Client: My target is the N-terminal domain of a molybdenum-binding protein from Coriobacteriia: MSELANLKPTIRLSIMNPDSESGSLFGRGIANLCLGVRETGSLNASAKGMGMAYSKAWRIVKDTEAALGIQLLDRDGAHGSTLTEAGDKLLDAYVAIDKKLQEDAEKEFARILG

My starting antibody Fv is: VH: QVQLQESGPGLVKPSETLSLTCTVSGFFDYFSFYHWVRQAPGKGLEWLGVIPFGSQAVYNTPFTSRLTISVDTSKNQFSLKLSSVTAADTAVYYCARTDSSSNTHWGQGTLVTVSS VL: EIVLTQSPDFQSVTPKEKVTITCRASQSVGNSLHWYQQKPDQSPKLLIKHASTLASGIPSRFSGSGSGTDFTLTINSLEAEDAATYYCQQSYEYTRTFGQGTKLEIK

Where do they meet?

Consultant: On a mostly helical surface, though every structure and binding outcome here is computed, not measured. Numbering is sequential along each chain; I label antibody residues heavy or light, and unlabelled ones are the target's.

Heavy F31 lies against target R28, L35, Y94, V95 and D98. Target E39 meets heavy F33 and S102 and light S32 and S91, and forms a salt bridge with light R96. This design starts as the current lead.

Client: Does heavy F31H hurt or help binding?

Consultant: Neither, by prediction. Histidine keeps the packing on L35, Y94 and V95, loses R28 and hydrogen-bonds to D98, perhaps an even trade. The current lead stays.

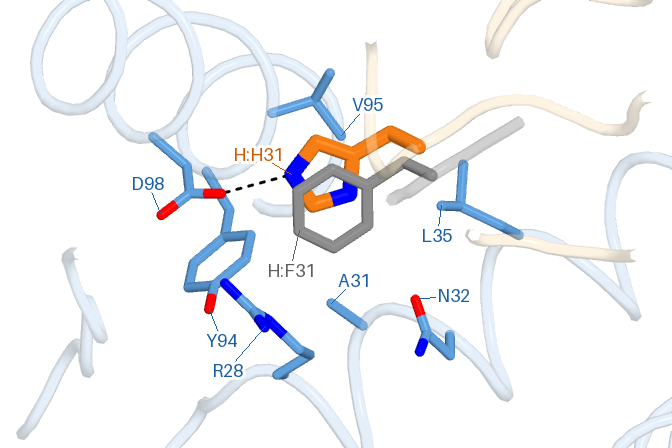
Heavy F31H, old side chain gray and new orange, with target residues including L35, Y94 and D98 in blue. Throughout, dashed lines are the polar contacts of just the one model drawn; a bond that most other predictions lack is treated as absent in the text.

Client: Is it true that heavy F53S weakens binding?

Consultant: No, predicted binding barely shifts. Serine gives up the ring's contacts with N32 and L35, and light S32 loses its bond to the E39 backbone. The ring seems dispensable here, but the swap is not kept.

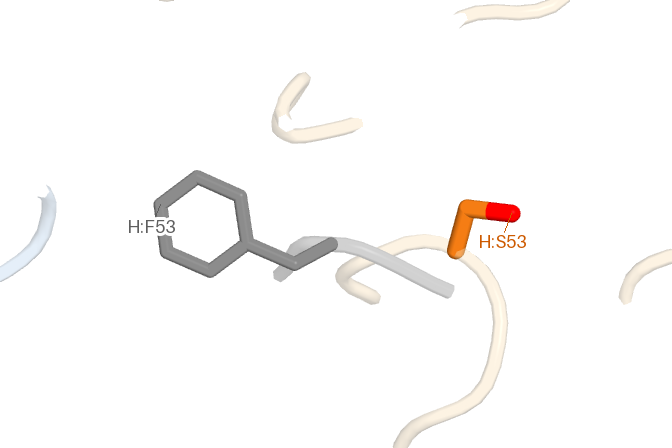
Heavy F53S, with the old binder laid onto the new pose.

Client: Is heavy S102D deleterious?

Consultant: Yes, severely so in the prediction. This CDR-H3 serine hydrogen-bonds to E39, and with aspartate the antibody cannot be placed reliably. Repulsion between the two acids is a likely cause.

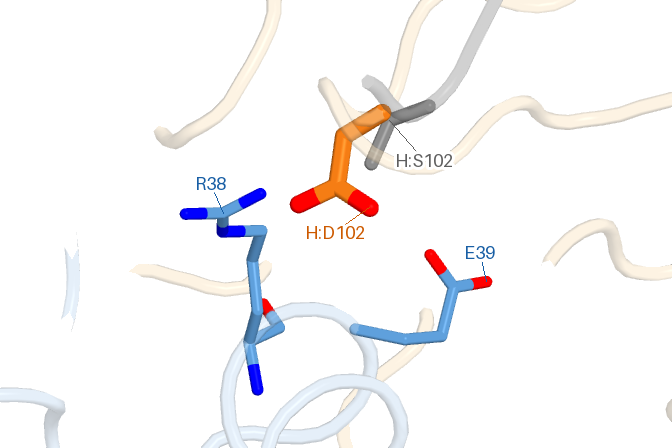
Heavy S102D with target R38 and E39.

Client: Would heavy F31R with heavy F33N raise or lower binding?

Consultant: It is expected to lower it sharply. One lost ring covers the patch around L35, the other rests on E39, and no convincing complex emerges with the polar replacements. Either swap could be responsible.

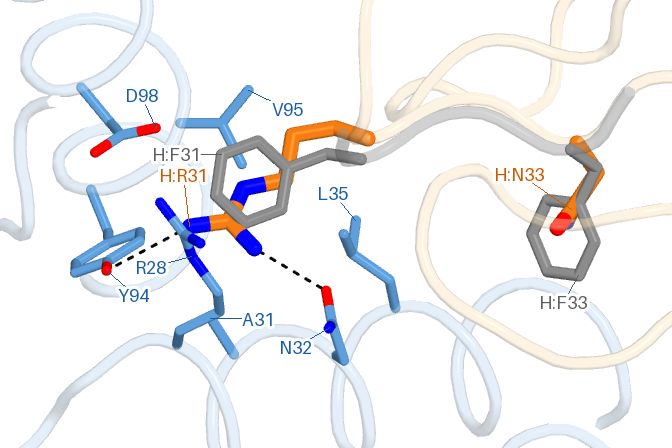
Heavy F31R and F33N with target R28, L35, Y94, V95 and D98.

Client: Does heavy S100W help or hurt?

Consultant: It hurts predicted binding. Tryptophan retains the backbone hydrogen bond to R38 and the V95 contact, and also reaches K99. Those contacts do not explain the loss.

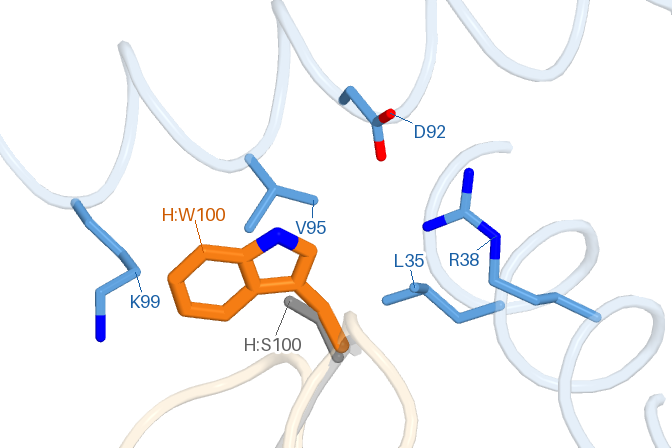
Heavy S100W with target R38, V95 and K99.

Client: True or false: light Y92R makes a weaker binder.

Consultant: False; it is predicted to be much stronger, and becomes the current lead. The CDR-L3 tyrosine only grazes T40 and A45, whereas arginine hydrogen-bonds to the backbone of T40 and G41. Its long, flexible donor may suit this helix end, though removing tyrosine could matter too.

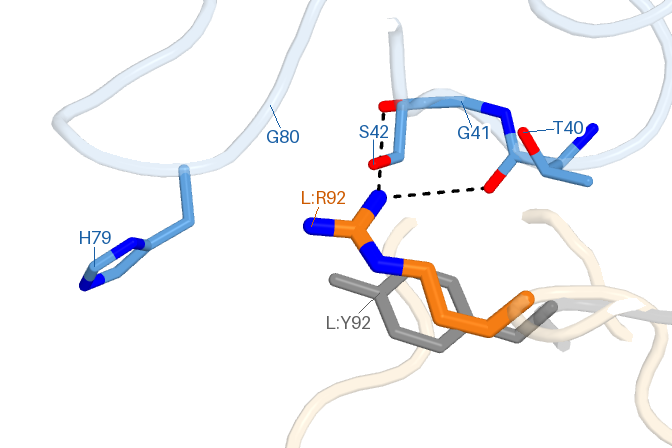
Light Y92R with target T40, G41 and S42.

Client: Is heavy Q56L with light R92S deleterious?

Consultant: No, it is modelled as neutral, and light R92 stays. Either residue at heavy 56 just brushes G49. Serine loses arginine's backbone bonds, while light H50 trades its R38 bond for packing on E39. Unless something compensates, this suggests the earlier gain owes much to losing tyrosine.

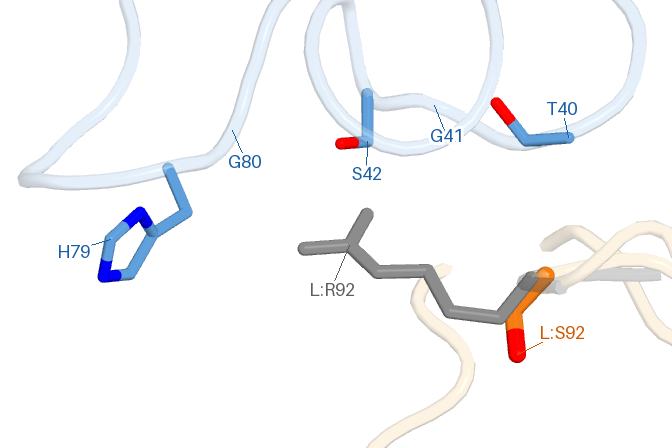
Light R92S with target T40, G41 and S42.

Client: Against the current lead, would heavy F27L with light S32G raise or lower binding?

Consultant: Lower it, the prediction says. Leucine still meets K99, but glycine gives up serine's packing on T40 and its bonds to the E39 and T40 backbone. That points toward the light swap without isolating it.

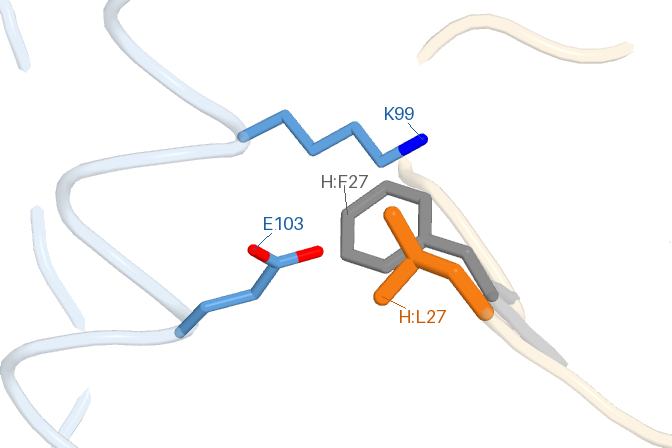
Heavy F27L with target K99 and E103.

Client: Does heavy F27W with light H50K hurt or help?

Consultant: Neither, as modelled, so neither is kept. Tryptophan extends from K99 to Q102 and E103, and lysine preserves histidine's bond to the R38 backbone. The broader contact brings no evident benefit.

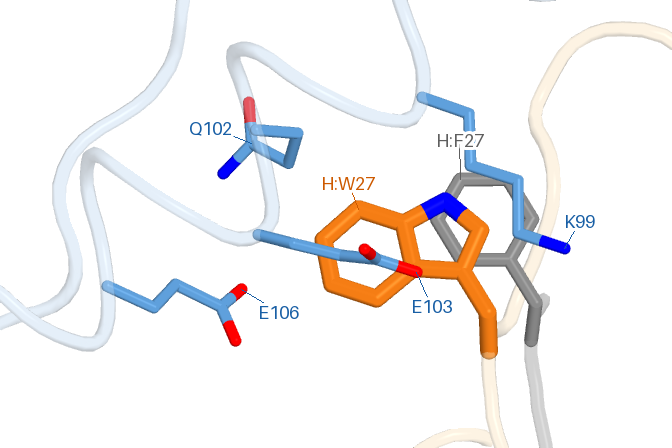
Heavy F27W with target K99, Q102 and E103.

Client: Does heavy F31Y make a weaker binder?

Consultant: No, computed binding hardly moves. Tyrosine keeps the ring's packing and adds hydrogen bonds to R28 and D98. Heavy D29 gains a salt bridge with K99, but positive heavy R97 also nears that lysine. The new bonds may only repay the cost of displacing water. Phenylalanine stays.

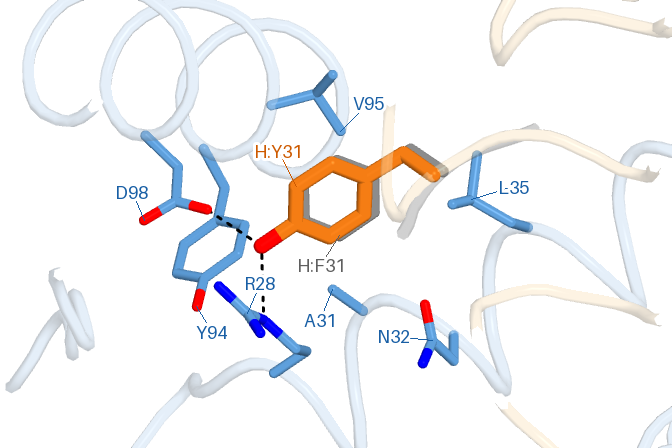
Heavy F31Y with target R28, L35 and D98.

Client: Is heavy G54L deleterious?

Consultant: No, it is predicted to be advantageous, and joins the current lead. Neither residue makes lasting contact with the target, and heavy R97 moving near K99 hardly explains a gain. Leucine might restrain CDR-H2, but that is conjecture.

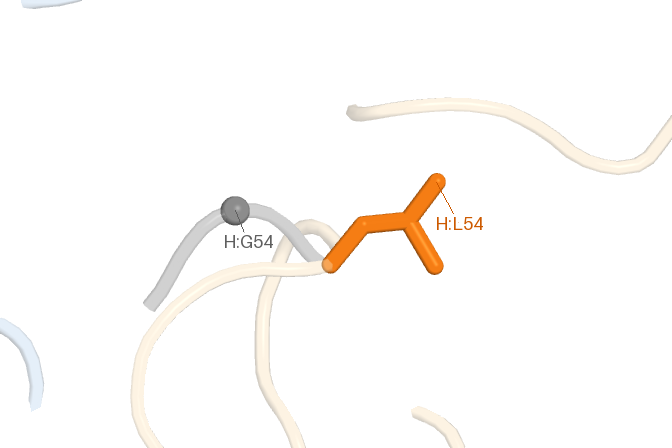
Heavy G54L, with no target residue near enough to draw.

Client: Would heavy F53T with light S91K raise or lower binding?

Consultant: A steep drop is expected. Threonine loses the packing on N32 and L35. Lysine replaces serine's bond to the E39 backbone with a salt bridge to its side chain, and contacts shift elsewhere. Since heavy F53S is tolerated earlier, I suspect lysine fits poorly despite its charge, though the pair leaves that open.

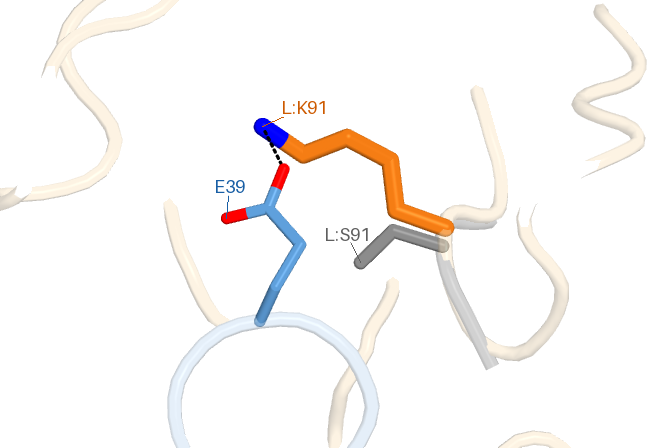
Light S91K with target E39.

Client: Does heavy F53Y hurt or help?

Consultant: It hurts, by prediction. Tyrosine still rests on N32 and L35 and adds hydrogen bonds to the backbone of N32 and G36, so the contacts alone give no reason. Burying the hydroxyl may cost more than those bonds return.

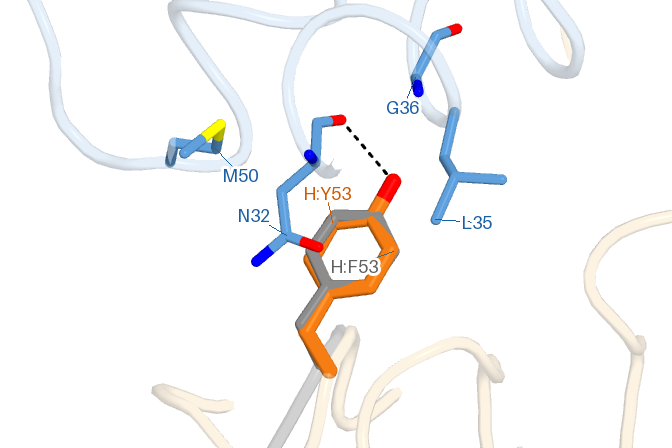
Heavy F53Y with target N32, L35 and G36.

Client: True or false: light S91D weakens binding.

Consultant: True, predicted binding is far weaker. Serine sits against E39 and bonds to its backbone; with aspartate, no dependable arrangement appears. A negative charge so near E39 is the probable trouble.

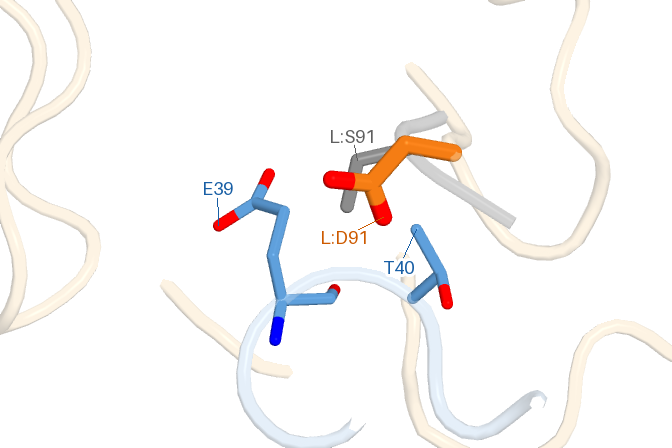
Light S91D with target E39 and T40.

Client: Is light S32A with light Y94F deleterious?

Consultant: No, the pair is computed to be advantageous, and both enter the current lead. Alanine keeps the T40 packing without serine's backbone bonds, and phenylalanine covers G36, T40, S46 and G49 as tyrosine does. Light H50 gains a bond to the E39 backbone, and light S91 one to its side chain. Shedding the hydroxyls may let these loops settle better, but neither swap can take sole credit.

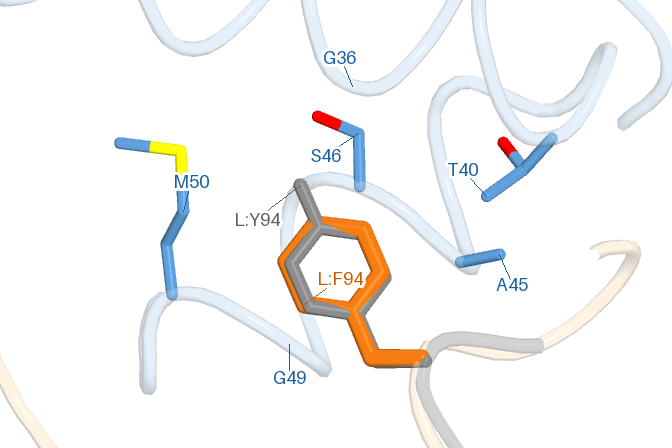
Light Y94F with target G36, T40, S46 and G49.

Client: Would light H34Y raise or lower binding?

Consultant: Neither; it is expected to stay about level, so histidine remains. Histidine scarcely reaches E39, while tyrosine packs against it and hydrogen-bonds to it. Light H50 and S91 lose their new E39 bonds, however, suggesting a mere exchange of partners.

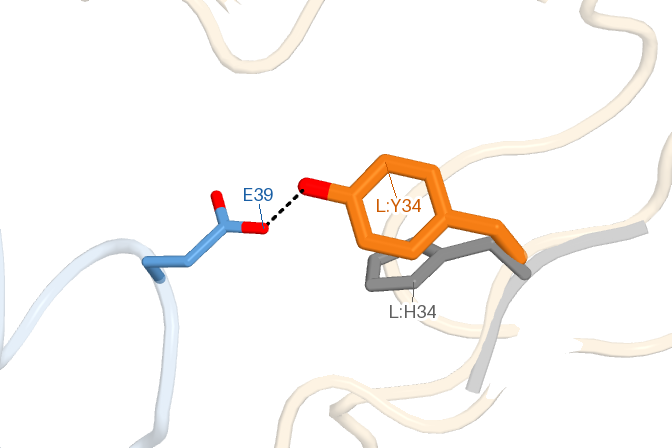
Light H34Y with target E39.

Client: Does heavy F53N with light A32D hurt or help?

Consultant: It badly hurts predicted binding. In the current lead, the ring touches N32, L35 and M50, and alanine touches T40; the new design has no trustworthy placement. Aspartate near E39 is a plausible cause, though asparagine may contribute.

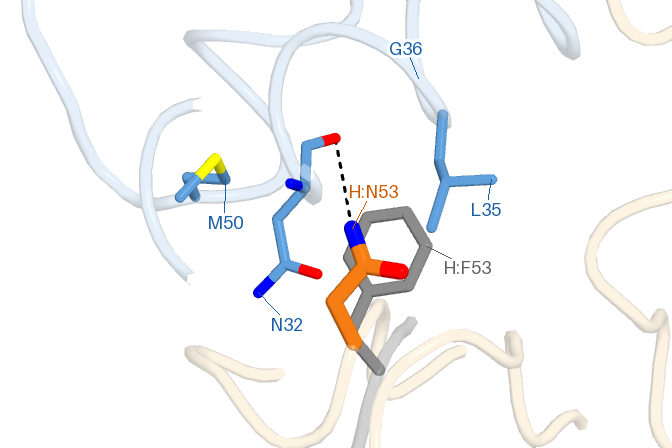
Heavy F53N with target N32, L35 and M50.

Client: Does light S91D weaken binding when made on the current lead?

Consultant: Yes, it is again predicted to be far weaker. Aspartate stays against E39, but like charges replace serine's hydrogen bonds. Heavy F53 also loses M50, and light F94 loses G36 and S46. This supports repulsion as the explanation.

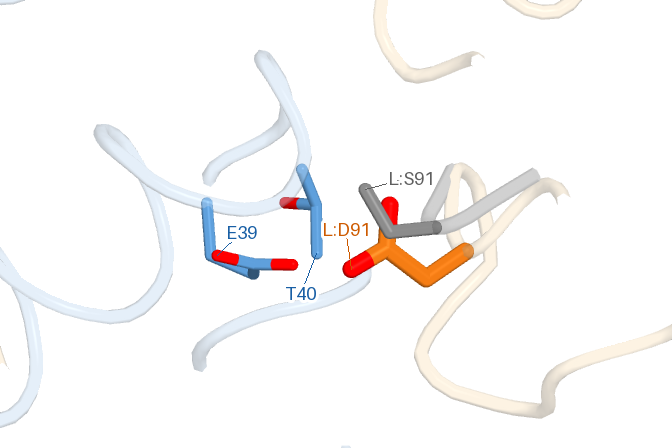
Light S91D beside target E39 and T40.

Client: Which design comes out best overall?

Consultant: The one carrying heavy G54L and light S32A, Y92R and Y94F. Its interface is confidently modelled, and it is predicted to bind far better than the start: VH: QVQLQESGPGLVKPSETLSLTCTVSGFFDYFSFYHWVRQAPGKGLEWLGVIPFLSQAVYNTPFTSRLTISVDTSKNQFSLKLSSVTAADTAVYYCARTDSSSNTHWGQGTLVTVSS VL: EIVLTQSPDFQSVTPKEKVTITCRASQSVGNALHWYQQKPDQSPKLLIKHASTLASGIPSRFSGSGSGTDFTLTINSLEAEDAATYYCQQSREFTRTFGQGTKLEIK

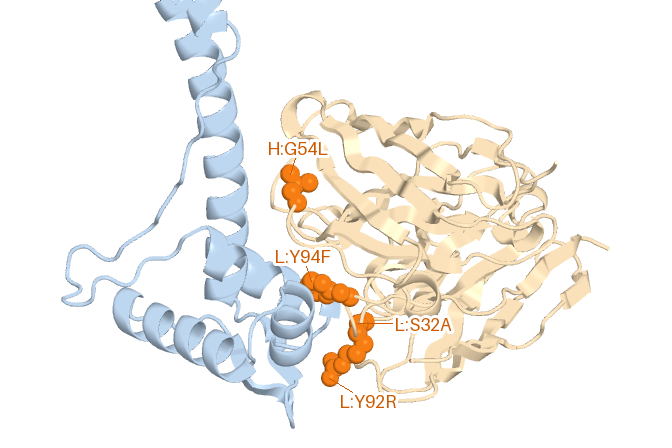
The whole final complex, target pale blue and binder pale orange, with side chains that differ from the start as orange spheres.

Client: What does this target want from a binder?

Consultant: The predictions favor surrounding E39 with small hydrogen-bond donors at heavy S102 and light S91, a ring at heavy F33 and a positive charge at light R96, though those last two are never varied alone. Heavy S100 and light H50 and R92 engage the backbone from R38 to G41. The patch around L35 accepts phenylalanine, histidine or tyrosine at heavy 31.

They also favor arginine over tyrosine at light 92, the nonpolar pair of light A32 and F94 beside T40, and leucine at heavy 54, away from direct contact.

Above all, they argue against acids near E39. They also disfavor tryptophan at heavy 100, tyrosine at heavy 53 and, less certainly, lysine at light 91 or glycine at light 32. Extra contacts alone are a poor guide to better predicted binding here.